How does a small protein cover a greasy surface that is edged with charges? This site on a sulfate transporter from Nitrosomonas sets tryptophan, leucine and isoleucine beside arginine, glutamate and histidine, so a binder must bury nonpolar surface while leaving polar groups with partners or water.

Target sequence: MQTTELTQENIRPNVPHGYMRNAQGHLVPDELVPDIDKARDELVHEIIGNAERMRDQMAAFKETVMGDLRAFVDLSAEKYGVKMGGSKGNTTFASYDGRYKIRIDVSEYITFDERLQIAKELIDRCIHKWAQGSGAEIRALVEHAFQTDKEGKISVGRVLGLTRLKIDDEQWQSAMKAVHDSMQVSGTTTYMRIYRRVGDSDQYEQLSLDFSKL

Starting design, a helical minibinder of 69 residues: NDEHRRNIAKFLAVILKFLDDDISDEDMERILQGFERLIKQATDEDLRAQIRSLYDEFERIYRRRRRRQ

The predicted pose of the binder on its target:
Amino acid sequence: MQTTELTQENIRPNVPHGYMRNAQGHLVPDELVPDIDKARDELVHEIIGNAERMRDQMAAFKETVMGDLRAFVDLSAEKYGVKMGGSKGNTTFASYDGRYKIRIDVSEYITFDERLQIAKELIDRCIHKWAQGSGAEIRALVEHAFQTDKEGKISVGRVLGLTRLKIDDEQWQSAMKAVHDSMQVSGTTTYMRIYRRVGDSDQYEQLSLDFSKL
Amino acid sequence: NDEHRRNIAKFLAVILKFLDDDISDEDMERILQGFERLIKQATDEDLRAQIRSLYDEFERIYRRRRRRQ
């Protein structure tokens, strides 16, 4: 029996024999589903199944690597009589001949809660007040500042850039407080970057595991 | 008033630093018109020059982006 890690909370119910569920959730008899749609469905499920297995293998690799590196750091610290509580920040591990490097970076990432929309509203009001009749033209820039990227994420740099402005206006200062209060440290992200020396040079190339880089 | 226009100039300077290709050509043209109004309304010469400098940089970015299409 194969057990697949489910990443979504909304698991779809099993489909009765002789039927297929369409995108609207309706059950359609198999005989009414075009052959091309069935073929596409089979292809997608095959690819997803293989991709999930590869994800599981990658997770196991990551767990093993991080555990081994942590154990090494603990042993190294013990040699110098130092107790290091957990790995923090950036650490580089190099092969003895310097041909390979492994860099571990630990970063906190920031998300914003609902108060960011309150901040946006207050900023809109500031621009409206300051622009006096030019507000419509400038409003597009407020929308741009809070626009999400292709992954649906707000630009933290853009938003924080606004908070660094020294503007003596009570409503603006309230907006900036709302930005600051909306900031959540949602967790940490651990990055592993693997590098290999290019020939005998002092240059390194990254051995990326990103699908687009392979 | 010029205090308000100074605040808008500060806001524009930050946004210009982080400007990307997401904003439409139509919106960029509209923003340029907004710059023109701010320049015309400014009474302090140093402020007007500052806003004009921001306008010139914004227009340069816009023209360069359109030439790449």
């Amino acid at each position: 029996m194969q057990t697949t890690e489910l990443t979504q909370e909304n698991i779809r119910p099993n489909v009765p024999h002789g039927y297929m569920r369409n995108a609207q959730g309706h059950l359609v008899p198999d005989e009414l589903v075009p052959d091309i749609d069935k073929a596409r469905d089979e292809l997608v499920h095959e690819i997803i199944g293989n991709a999930e297995r590869m994800r599981d293998q990658m997770a196991a690799f990551k767990e093993t690597v991080m555990g081994d590196l942590r154990a090494f750091v603990d042993l190294s610290a013990e040699k110098y009589g130092v107790k290091m509580g957990g790995s923090k920040g950036n650490t580089t591990f190099a092969s003895y001949d310097g041909r390979y490097k492994i860099r571990i970076d630990v970063s906190e990432y920031i998300t914003f809660d609902e108060r960011l929309q309150i901040a946006k509203e207050l900023i809109d009001r500031c621009i409206h007040k300051w622009a006096q009749g030019s507000g419509a033209e400038i409003r597009a820039l407020v929308e741009h500042a809070f626009q999400t990227d292709k992954e649906g994420k707000i630009s933290v740099g853009r938003v924080l850039g606004l908070t660094r402005l020294k503007i003596d206006d009570e409503q603006w200062q309230s907006a900036m407080k709302a930005v600051h209060d909306s900031m959540q440290v949602s967790g940490t992200t651990t990055y592993m970057r693997i590098y290999r020396r290019v020939g005998d040079s002092d240059q390194y190339e990254q051995l990326s595991l990103d699908f687009s880089k392979l | 008033n010029d205090e308000h226009r100074r605040n808008i100039a500060k806001f524009l300077a930050v946004i210009l630093k982080f400007l990307d290709d997401d904003i439409s050509d139509e919106d960029m043209e509209r923003i340029l018109q907004g710059f023109e109004r701010l320049i015309k309304q400014a009474t302090d010469e140093d402020l007007r020059a500052q806003i004009r400098s921001l306008y010139d940089e914004f227009e340069r970015i816009y023209r360069r982006r359109r030439r790449r299409q």

Every structure and binding outcome here is computed, and none is measured. Each trial alters the running best, which is initially the starting design. Residues numbered above 100 are the target's, and the rest are the binder's.

## Trial 1: N7G

Problem: What happens when N7G removes a side chain from helix 1?

Solution: Predicted binding is far weaker. N7 lies against target W130 and I167, whereas the glycine design cannot be reliably placed. Lost packing and a more flexible helix may both contribute.

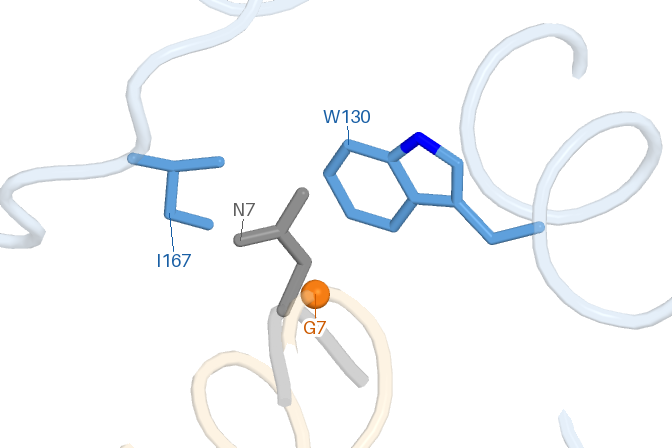
N7G beside target W130 and I167, with the old side chain gray, the new residue orange and the target blue. Here and below, any dashes link polar atoms that lie close in one sampled model; some don't hold up in repeat predictions, and the text doesn't count them.

## Trial 2: N7K

Problem: How does a long, positive side chain, N7K, fare there?

Solution: It is expected to hurt. Lysine keeps both of asparagine's partners and adds a salt bridge to target D169. Binder F11 and F18 gain packing, but V14 loses some, and K10 loses its hydrogen bond to the K166 backbone. Accommodating lysine may shift the helix.

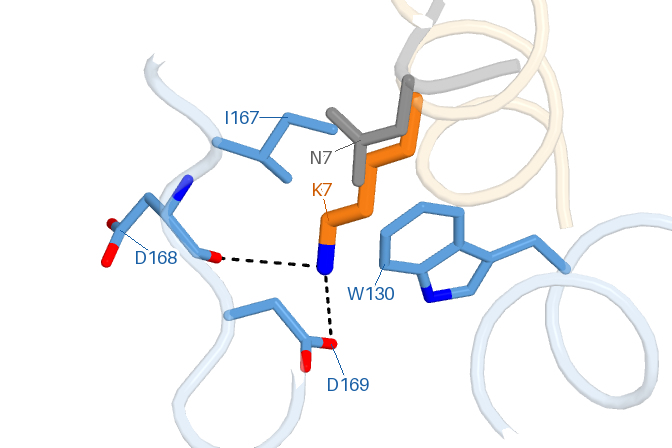
N7K with target W130, I167, D168 and D169.

## Trial 3: F18Q

Problem: What follows when F18Q makes the end of helix 1 more polar?

Solution: Predicted binding is about the same, and F18 stays. The ring rests on target G157 and R158. Glutamine keeps R158 and hydrogen bonds to its backbone, while its own backbone bonds to H144. These bonds may offset packing lost here and at V14.

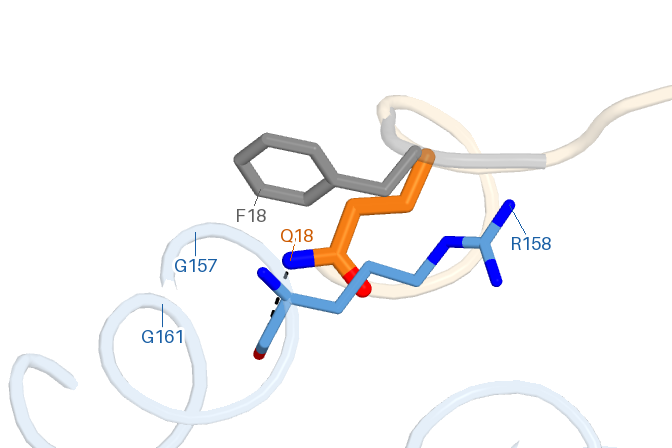
F18Q with target G157, R158 and G161.

## Trial 4: I15S

Problem: What does the small, polar replacement I15S do in helix 1?

Solution: Predicted binding is stronger, and I15S joins the running best. Serine touches target L141, as isoleucine does. F11 gains I138 and the F18 backbone bonds to H144, though V14 leaves L162. A smaller residue may let the helix settle better.

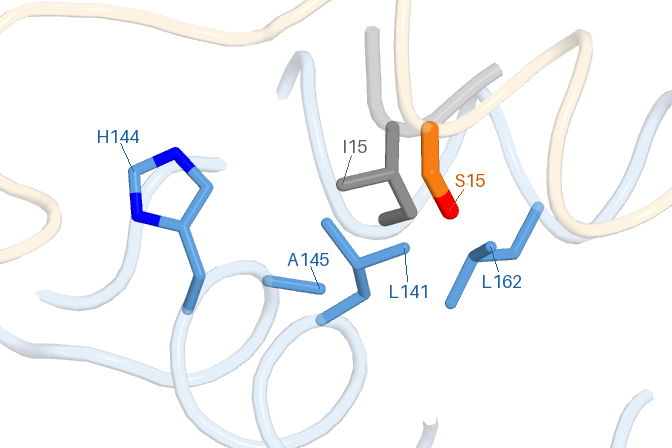
I15S with target L141, H144, A145 and L162.

## Trial 5: N7K

Problem: With S15 in place, what does N7K do?

Solution: It brings a large predicted loss. Lysine again retains target W130 and I167 and pairs with D169, so the contacts alone do not explain the drop.

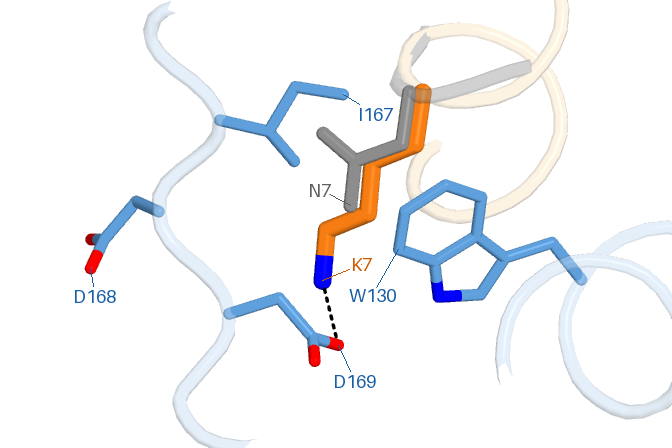
N7K near target W130, I167 and D169.

## Trial 6: I23A and D27G

Problem: What comes of trimming the loop with I23A and helix 2 with D27G?

Solution: Together they are expected to hurt greatly. I23 rests on target H144 and D27 on A140, but neither replacement holds a lasting contact. The D20 salt bridge to R158 also disappears, along with packing by L12 and I31. Neither replacement can be blamed alone.

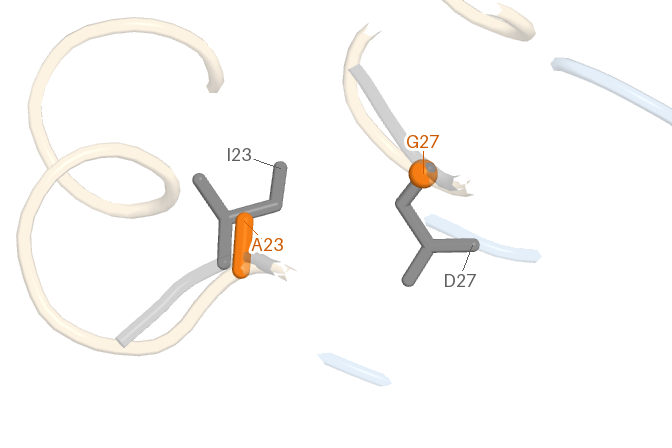
I23A and D27G, with the old binder overlaid on the new pose and no target residue near enough to draw.

## Trial 7: N7I and F18E

Problem: Suppose helix 1 takes both nonpolar N7I and acidic F18E. What then?

Solution: Predicted binding is much weaker. In the running best, N7 meets target W130 and I167, and F18 meets H144 and R158. The variant has no dependable modelled arrangement, so we can neither assume that glutamate pairs with R158 nor separate the two effects.

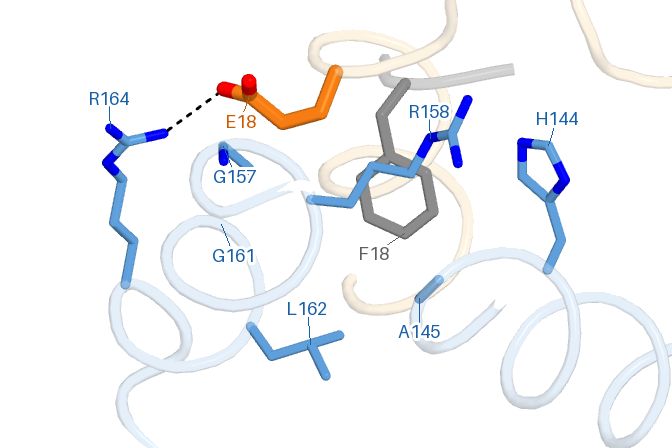
F18E with target residues including H144, R158 and R164.

## Trial 8: I8Y and D20T

Problem: How do I8Y in helix 1 and D20T in the loop combine?

Solution: The predicted loss is large. Tyrosine keeps target I127 and W130, trades I138 for A131 and hydrogen bonds to E137. Threonine gives up the R158 salt bridge, while K10 and F11 lose packing. Either added bulk or missing charge could be responsible.

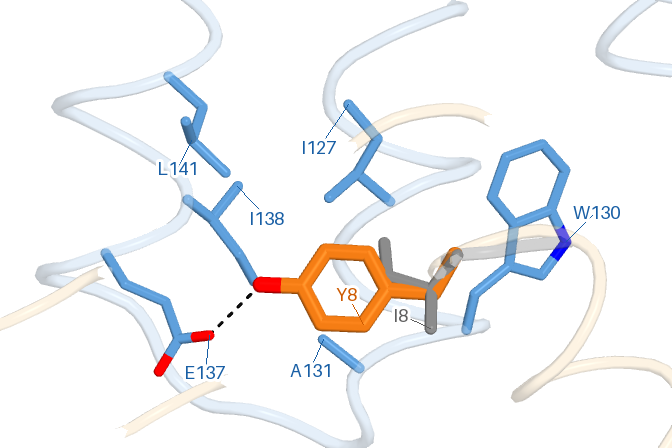
I8Y with target residues including I127, W130, A131 and E137.

## Trial 9: L12I

Problem: What does an exchange of isomers, L12I, do in helix 1?

Solution: It weakens predicted binding. Leucine sits against target I138, whereas isoleucine only grazes I138 and L141. Elsewhere, R37 gains S134 and K10 loses I167. Branching nearer the backbone probably fits this spot less well.

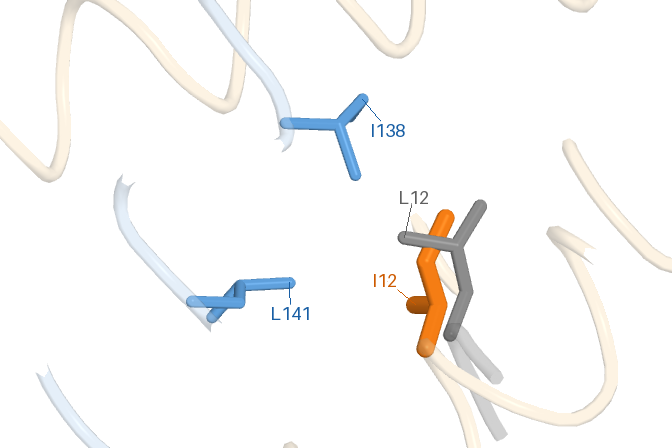
L12I with target I138 and L141.

## Trial 10: H4N

Problem: And H4N, near the start of helix 1?

Solution: Predicted binding is essentially unchanged, and H4 stays. Histidine touches target K129 and W130, asparagine only W130, suggesting that the K129 contact contributes little.

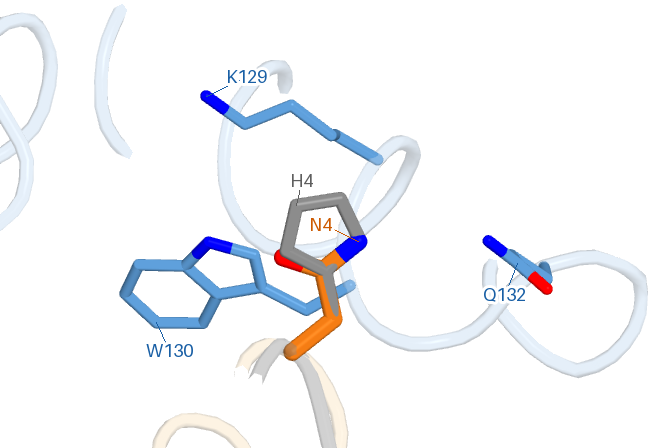
H4N with target K129, W130 and Q132.

## Trial 11: K10W and I23L

Problem: What results from K10W in helix 1 with I23L in the loop?

Solution: The pair gives a predicted loss. Tryptophan leans on target L165, giving up lysine's contact with I167 and hydrogen bond to the K166 backbone. L23 keeps H144. The contacts point toward position 10, but neither replacement is tested alone.

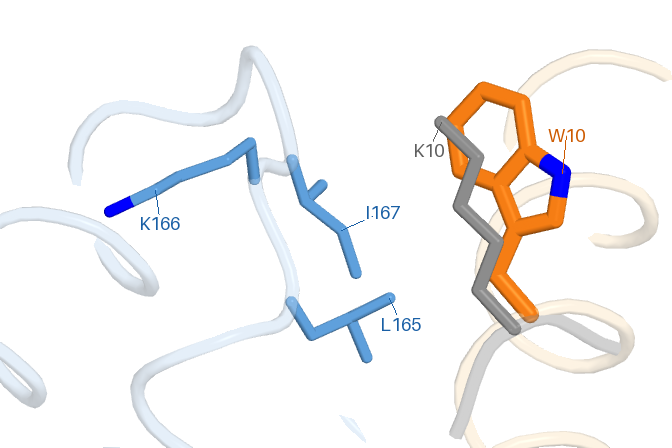
K10W with target L165, K166 and I167.

## Trial 12: F18L and F58Y

Problem: What results from F18L in helix 1 with F58Y in helix 3?

Solution: The pair gives a predicted gain, and both enter the running best. L18 loses the backbone bond to target H144 but covers G161 and L162 as well as R158. Y58 rests against L141, which F58 only brushes. F11 gains L165 and the G34 backbone bonds to S134, while K10 loses K166 and I167. Closer nonpolar packing may explain the gain, though the credit cannot be divided.

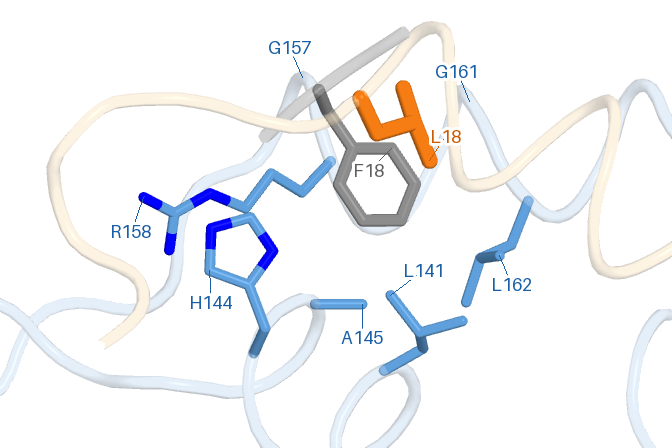
F18L with target residues including H144, R158, G161 and L162.

## Trial 13: N7K

Problem: How does N7K fare alongside S15, L18 and Y58?

Solution: Predicted binding is far weaker. N7 still lies against target W130 and I167, but the lysine design has no trustworthy placement. Asparagine's compact, neutral side chain seems to suit this spot.

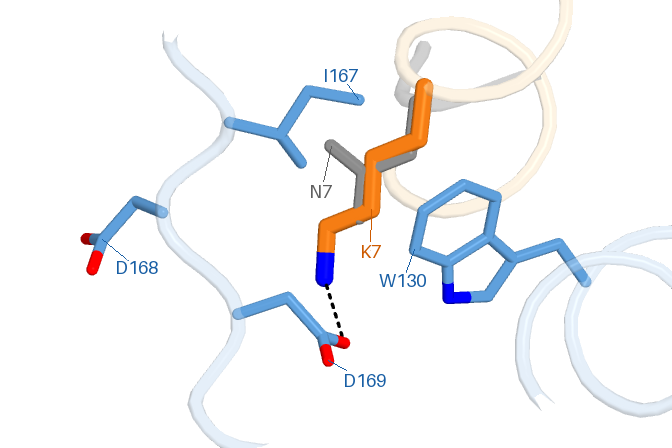
N7K beside target W130, I167, D168 and D169.

## Trial 14: R30K

Problem: What happens when R30K exchanges positive residues in helix 2?

Solution: Little changes in predicted binding, so R30 remains. Both side chains lie against target E137, and they appear interchangeable here.

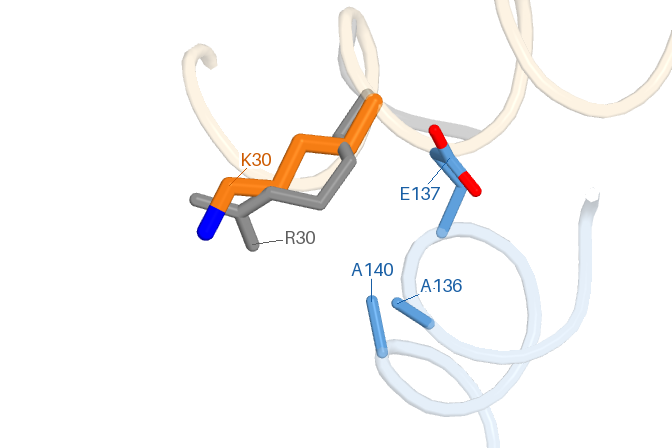
R30K with target A136, E137 and A140.

## Trial 15: I8L

Problem: What does moving a branch with I8L do in helix 1?

Solution: The predicted effect is roughly neutral, and I8 is kept. Leucine retains target W130 and A131 but leaves I127. F11 gains W172 while G34 loses its S134 bond, changes that may balance out.

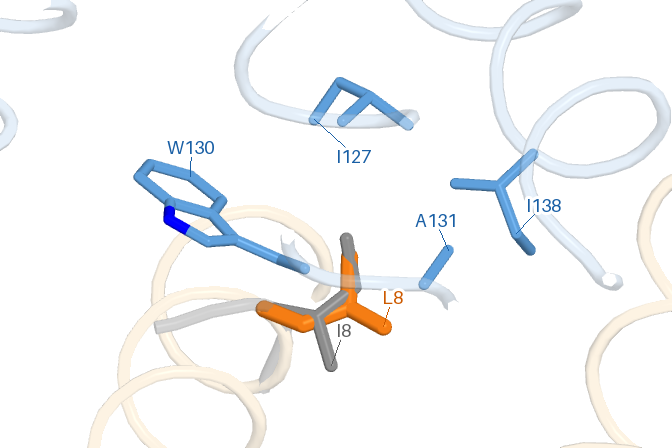
I8L with target I127, W130, A131 and I138.

## Trial 16: H4G

Problem: What if H4G strips away this helix 1 side chain entirely?

Solution: Predicted binding holds about level, and H4 stays. Glycine loses target K129 and scarcely reaches W130, and the G34 bond to S134 goes too. As with H4N, position 4 seems to carry little.

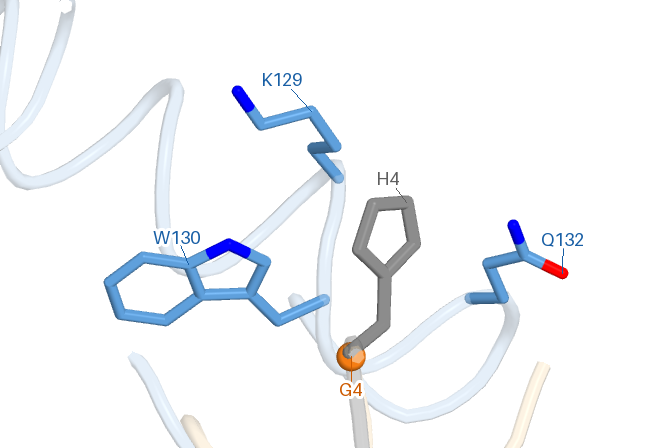
H4G with target K129, W130 and Q132.

The overall best carries I15S, F18L and F58Y. Its interface is confidently modelled, and its predicted binding is far stronger than the starting design's.

Final sequence: NDEHRRNIAKFLAVSLKLLDDDISDEDMERILQGFERLIKQATDEDLRAQIRSLYDEYERIYRRRRRRQ

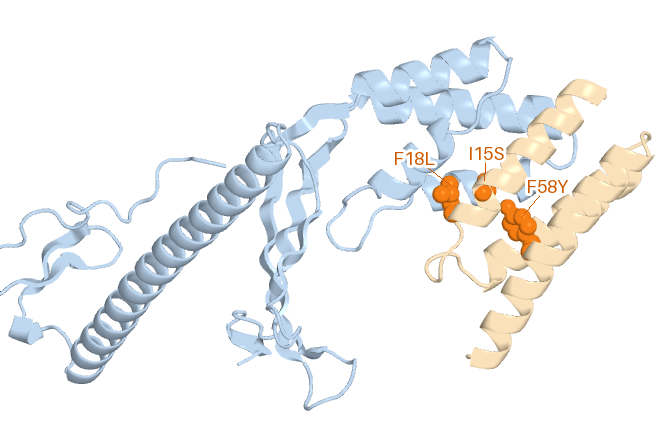
The final complex, with the target pale blue, the binder pale orange and the I15S, F18L and F58Y side chains as orange spheres.

So what does this target want? The predictions favor a nonpolar face on helix 1, with I8, F11, L12 and V14 covering target I127, W130, I138, L141, L162 and L165, although F11 and V14 are never varied. Within that face they prefer asparagine at 7, leucine over isoleucine at 12 and small serine over isoleucine at 15, along with L18 and Y58 as a pair. At the edges, the model pairs binder D20 and D22 with target R158, and binder R37 with target E137.

Position 4 appears tolerant, as do leucine at 8 and lysine at 30. The predictions argue against glycine or lysine at 7, even when lysine makes a salt bridge. They also disfavor the tested pairs that trim 23 and 27, combine N7I with F18E, combine bulky I8Y with uncharged D20T, or combine K10W with I23L.